The starting design was an 86-residue, largely helical minibinder set against a c-type cytochrome from Hyphomicrobiales.

Target sequence: MLAISTTAHAAGNAKNGRQKALQCQTCHGLDGLSKLPEAPHIAGQPEPYLIKSMTDFKNGTRQNDMMTFVAKELSDQDIADLAAYYASIELSVTVPKR

Starting binder sequence: SELEKLANMTEKEFEKYLKKFDKKLSKLFKKAMKNPSKKRFKRFFRYLQRLAKNPKNPKELRDIFLAFLKRYMKKAKKNGHYFLLF

Backbone model:
């Protein structure tokens, strides 16, 4: 089991994350809406999931050639800030009528 | 930022920058810009990954990749969105 409740993650700053999102926007958009068919929308994803996903790409436990290449150079603080930023984006959905 | 500097270069300026960085990387960039394709993207990226195994400057390699990707996607859009990774 991950030490979820006992391992302190660096506190994320969404304002700093927005500046750092320049590294991400080519694929994921500054608004978190994907610009590539193979890059997911990440707008409004849960902050812990964004942290886990980027961390897993950084350490290689989750593999995608492009994301691992980019994530390798992200610090833990970078990951926290980016996650805070993208998680802060308000997402609205319209469910199709039956 | 250093990424913004690379991303804001003209295509010729970026090619010249790459040539100073690594001659083969510049040649692969030129080919990818002339006729964007999945194969030419992969050749550039695989070579860049090779350089990253013994990096002179790992953050610079990341910034080079992102600056390339921005230009590649713009060219690929003009040619009909055939950009598929992997």
């Amino acid at each position: 089991m991950l030490a979820i409740s006992t391992t302190a993650h660096a506190a994320g700053n969404a304002k700093n994350g927005r500046q750092k999102a320049l590294q991400c926007q080519t694929c994921h958009g500054l608004d978190g809406l994907s610009k590539l068919p193979e890059a997911p929308h990440i707008a409004g994803q849960p902050e812990p999931y964004l942290i886990k996903s980027m961390t897993d790409f950084k350490n290689g436990t989750r593999q995608n050639d492009m994301m691992t290449f980019v994530a390798k150079e992200l610090s833990d603080q970078d990951i926290a800030d980016l996650a805070a930023y993208y998680a802060s984006i308000e997402l609205s959905v319209t469910v199709p009528k039956r | 930022s250093e990424l913004e500097k690379l991303a804001n270069m003209t295509e010729k300026e970026f090619e010249k920058y790459l040539k100073k960085f690594d001659k083969k990387l510049s040649k692969l960039f030129k080919k990818a810009m002339k006729n964007p394709s999945k194969k030419r993207f992969k050749r550039f990226f695989r070579y860049l990954q090779r350089l990253a195994k013994n990096p002179k400057n790992p953050k610079e390699l990341r910034d080079i990749f992102l600056a390339f990707l921005k230009r590649y996607m713009k060219k690929a859009k003009k040619n009909g969105h055939y950009f598929l990774l992997f």

The binder's fourth and fifth helices lay against a target helix carrying M66, F69, V70 and E73. Its first helix touched target L22 and Q23, while its tail reached target L36 and M66. All structures and outcomes here were computed from models of the interface, not measured. Each design was compared with the best so far, called the working design, and residues belong to the binder unless labelled as the target's.

## Design 1: Position 3

With L3->K, binding was expected to decrease relative to the starting design. L3, on the first helix, had rested against target Q23. Lysine put a charge there, but the variant could not be placed reliably, leaving the cause unclear.

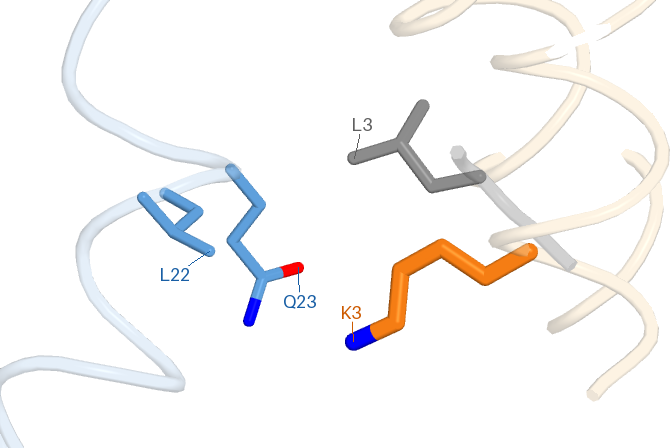
L3->K beside target L22 and Q23, with the old side chain gray, the new one orange and target residues blue. These views use one predicted model apiece and draw its polar contacts as dashes; the text follows the consensus of the predictions, so the two can differ.

## Design 2: Position 45

F45->I probably impaired binding, going by the prediction. From the fourth helix, F45 had spanned target D65, M66 and F69. No dependable pose emerged for the variant, though the smaller isoleucine plausibly could not cover the same surface.

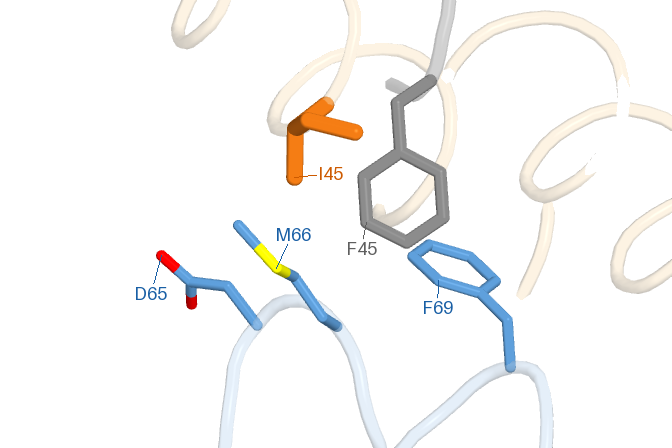
F45->I beside target D65, M66 and F69.

## Design 3: Positions 65, 66, 69 and 83

Against the working design, the combination of F65->I, L66->F, L69->R and F83->W was predicted to be worse. F65 had nestled against target M66, F69 and V70, while L66, L69 and F83 had met target Q23, T26 and L36, respectively. The new arrangement was uncertain. Losing the ring at 65 or bringing a charge to 69 could each have hurt.

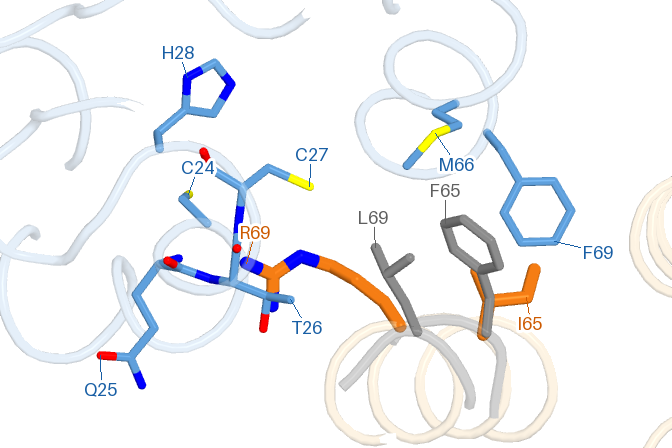
L69->R and F65->I overlaid on the earlier pose, near target T26, C27, M66 and F69.

## Design 4: Position 62

With R62->V, binding was expected to increase greatly, and this became the working design. R62, on the fifth helix, had hydrogen-bonded to target Q23 and leaned on target E73. Valine gave up that bond and sat against target F69, V70 and E73. A compact, nonpolar side chain apparently suited this largely greasy patch better than a long, charged one.

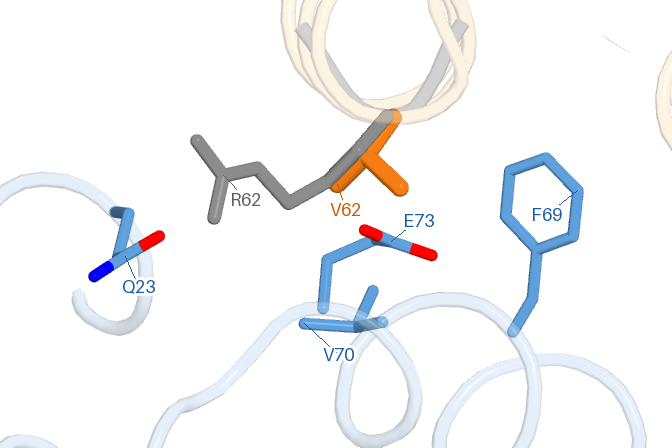
R62->V among target Q23, F69, V70 and E73.

## Design 5: Position 66

L66->H probably weakened binding in the model. Histidine kept leucine's contact with target Q23, hydrogen-bonded to that residue's backbone and reached target V70. Elsewhere, A52 lost touch with target F69. The new bond may not have repaid that loss and the cost of taking a polar ring out of water.

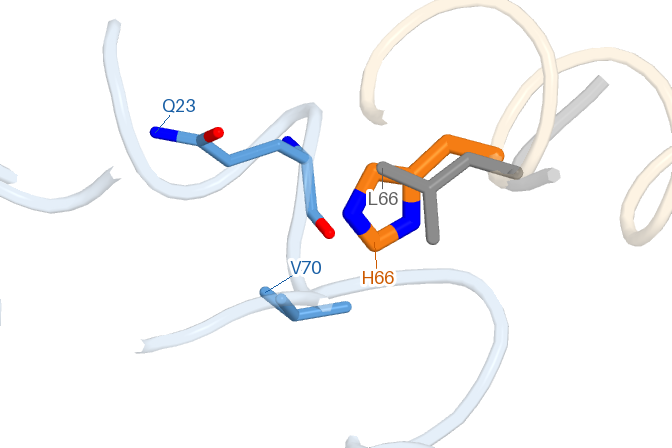
L66->H beside target Q23 and V70.

## Design 6: Positions 1, 3, 62 and 85

Together, S1->G, L3->E, V62->R and L85->A gave worse predicted binding than the working design. The restored arginine regained its hydrogen bond to target Q23 but lacked valine's contact with target F69. Position 3 let go of target Q23, and positions 1 and 85 had no stable contacts before or after. Although M73 picked up target T26, the decline fitted the earlier preference for valine, without isolating it.

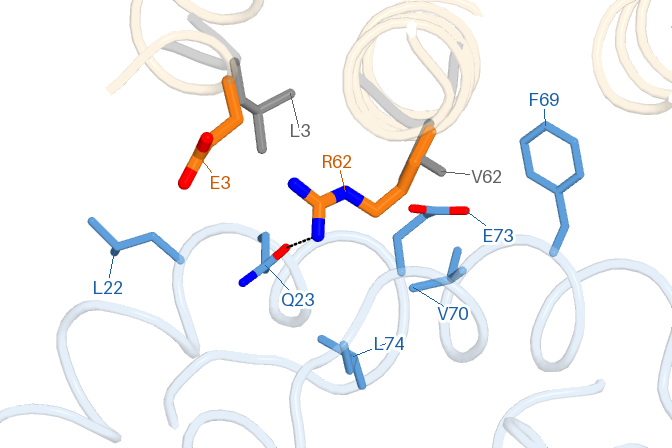
V62->R and L3->E near target L22, Q23, F69, V70 and E73.

## Design 7: Positions 41, 61, 62 and 70

With F41->I, L61->F, V62->D and K70->H, binding was expected to fall sharply. F41 had touched target M66, while L61 and K70 had only grazed target F69 and T26, respectively. The variant had no trustworthy pose. Aspartate was a reasonable suspect, since it put a negative charge where valine had met the target's nonpolar F69 and V70 and acidic E73.

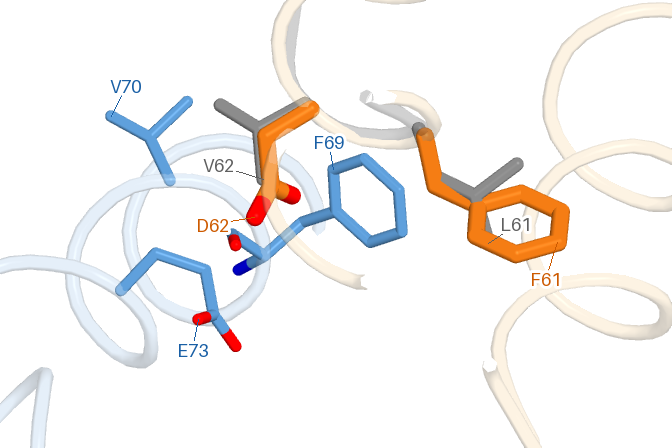
V62->D and L61->F overlaid on the earlier pose, beside target F69, V70 and E73.

## Design 8: Positions 41, 48, 58 and 73

F41->I, L48->V, P58->A and M73->L probably impaired binding, according to the model. Position 41 lost target M66, position 58 nearly lost target E73, and position 73 kept target L36 but not K35. V48 still reached target F69, but F65 slipped off target V70. The shorter side chains seemed to thin the packing in several places at once.

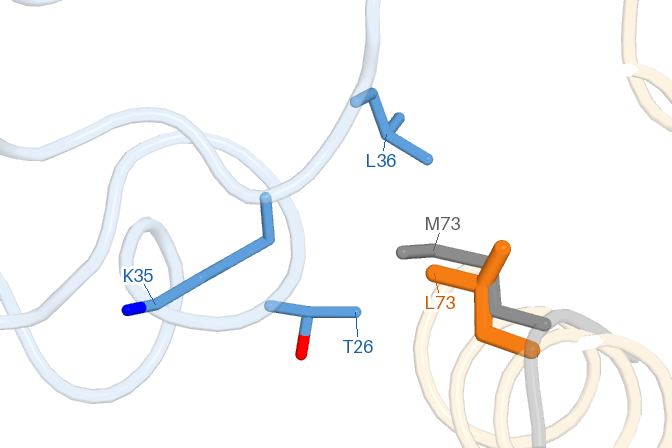
M73->L beside target T26, K35 and L36.

## Design 9: Position 61

Compared with the working design, L61->Q was computed to be worse. Leucine and glutamine both merely brushed target F69, and farther away M73 lost target K35. These small shifts did not clearly explain the result.

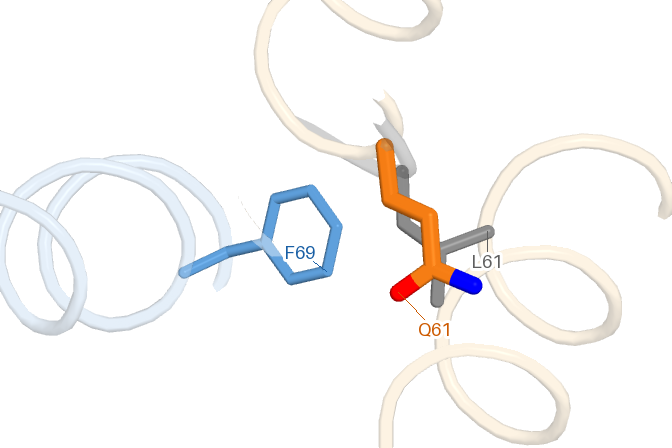
L61->Q near target F69.

## Design 10: Positions 3, 41, 83 and 84

Once L3->Q, F41->I, F83->M and L84->I were introduced, binding was expected to drop steeply. L3 had contacted target Q23, and F41 target M66. In the tail, F83 had skimmed target P37 and L84 had no lasting contact. This was another setback involving F41->I, but that mutation was never tested alone, and the complex was too uncertain to assign blame.

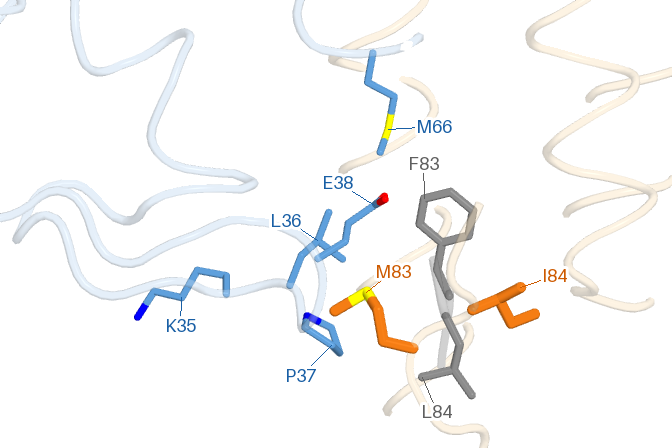
F83->M and L84->I overlaid on the earlier pose, near target K35, L36, P37, E38 and M66.

## Design 11: Positions 7, 10, 75 and 86

A7->Y, T10->S, K75->E and F86->Q probably improved binding in the model, and all four joined R62->V in the working design. Where alanine had made no stable contact, Y7 lay against target L22 and hydrogen-bonded to its backbone and to target T26. L3 also gained target L22.

Positions 10 and 75 stayed off the interface, and Q86 only brushed target P37, where F86 had covered target P37 and E38. Tyrosine's reach and hydroxyl made it the likeliest contributor, though the mutations were not separated.

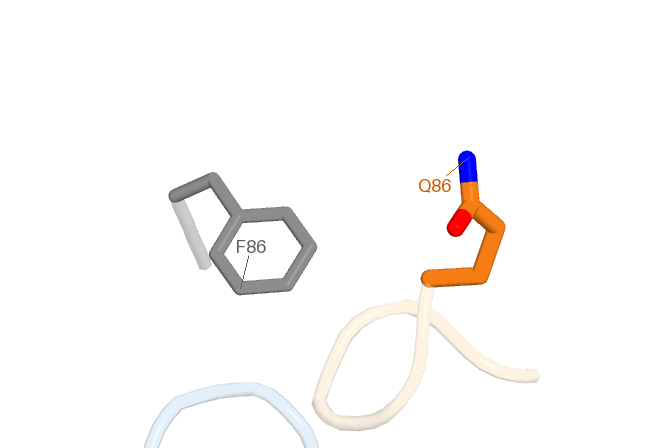
F86->Q with the old binder overlaid on the new pose and no target residue close enough to draw.

## Design 12: Positions 7, 61, 66 and 85

Against the updated working design, Y7->E, L61->M, L66->F and L85->I were together predicted to be far worse. Glutamate kept none of tyrosine's contacts, L3 lost target L22, and V62 lost target V70. M61 remained marginal, F66 added target V70, and position 85 traded target L36 for target M66. A loosened first helix may have outweighed the additions.

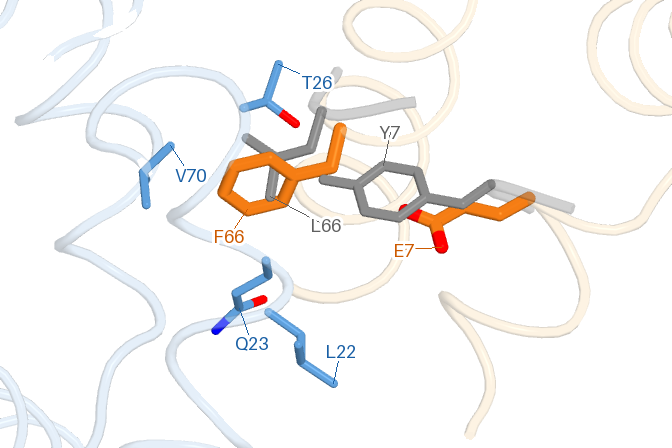
L66->F and Y7->E near target L22, Q23, T26 and V70.

## Design 13: Positions 45, 59, 62 and 84

With F45->I, K59->E, V62->A and L84->V, binding was expected to decrease greatly. No reliable pose was found, but F45 and V62 had both pressed on target F69, and both became smaller. K59 had grazed target Q23 and E73, so glutamate might also have been repelled by the latter. L84 had no regular partner.

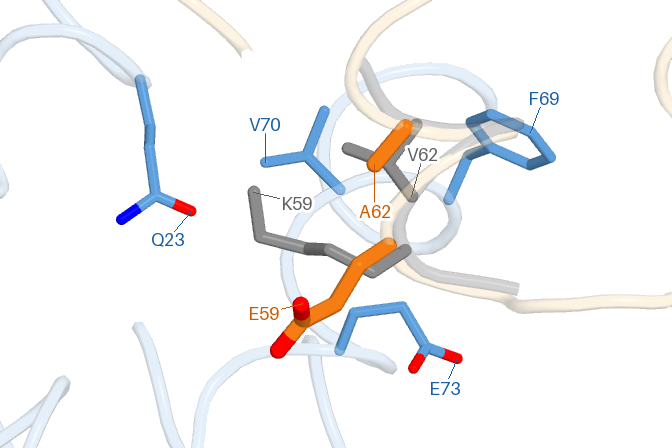
V62->A and K59->E overlaid on the earlier pose, beside target Q23, F69, V70 and E73.

## Design 14: Positions 58, 60 and 73

P58->S, E60->K and M73->V probably strengthened binding, by the prediction, and all three were carried forward. Proline had simply rested against target E73, whereas serine hydrogen-bonded to it. Position 60 stayed clear of the target, and V73 kept target T26 and L36 while releasing target K35.

Elsewhere, K77 bonded to the backbone of target K35, K59 settled against target E73, and F41 met target M66. In exchange, Y7 lost its bond to target T26, V62 lost target V70, and L85 lost target L36. With so much rearranged, no single mutation could be credited.

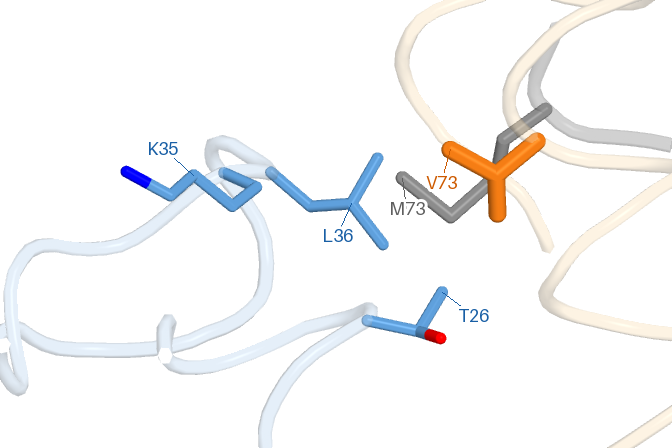
M73->V beside target T26, K35 and L36.

## Design 15: Positions 3, 65, 84 and 85

The set L3->R, F65->Y, L84->T and L85->V gave much worse computed binding than the working design. L3 had touched target L22 and Q23, and L84 and L85 had both contacted target M66 while their backbones bonded to target E38. The variant could not be positioned with confidence. One possible cost was burying a hydroxyl where F65 had faced the target's nonpolar M66, F69 and V70.

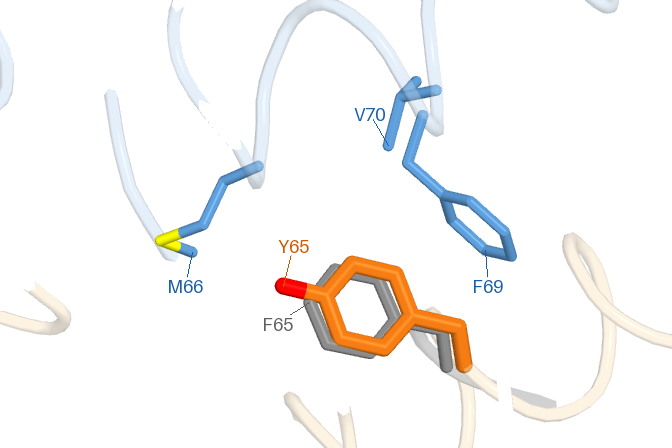
F65->Y beside target M66, F69 and V70.

## Design 16: Positions 7, 82 and 84

With Y7->F, Y82->F and L84->F, binding was expected to decrease. F7 still touched target L22 but, lacking the hydroxyl, made no bond to its backbone. Position 82 lost target P37. Position 84 shifted from target L36 and M66 to target P37 and E38, giving up its backbone hydrogen bond. F83 lost target P37 and E38, and L85 lost target D65. Both the missing hydroxyls and the rearranged tail could have contributed.

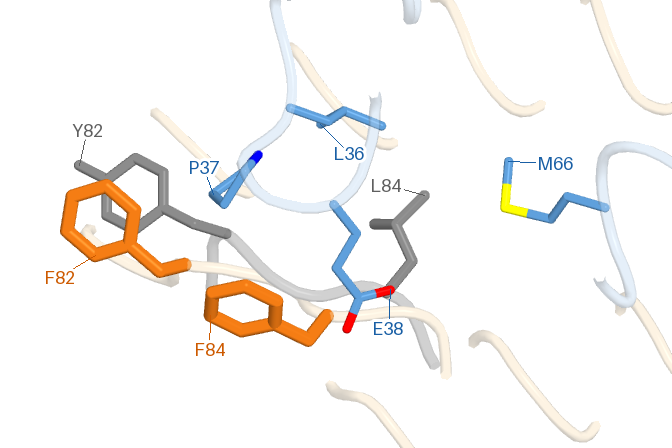
L84->F and Y82->F near target L36, P37, E38 and M66.

## What the predictions favored

Design 14 was the best overall, with a confidently modelled interface and far better predicted binding than the start. It carried A7->Y, T10->S, P58->S, E60->K, R62->V, M73->V, K75->E and F86->Q.

Final binder sequence: SELEKLYNMSEKEFEKYLKKFDKKLSKLFKKAMKNPSKKRFKRFFRYLQRLAKNPKNSKKLVDIFLAFLKRYVKEAKKNGHYFLLQ

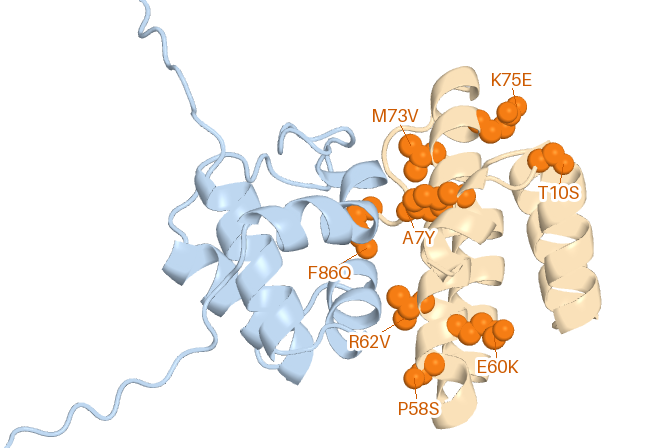
The final complex, with the target pale blue, the binder pale orange and side chains that differ from the start as orange spheres.

Above all, the predictions favored nonpolar cover over target M66, F69 and V70: phenylalanines at binder positions 41, 45 and 65, leucine at 48, and a compact valine at 62. Single mutations supported F45 and V62 directly, and also favored leucine over the polar residues tried at 61 and 66.

Around that core, the evidence came mostly from grouped mutations. It favored leucine at 3 and tyrosine at 7 against target L22, a small hydrogen-bond donor at 58 for target E73, valine at 73 beside target T26 and L36, and tail leucines at 84 and 85 against target M66.

The predictions argued against charge at 3 or 62, shrinking F45, and combinations that replaced F41, F65 or Y7. Hydrogen bonds accompanied gains at the rim, but those made to target Q23 from positions 62 and 66 were no substitute for nonpolar packing.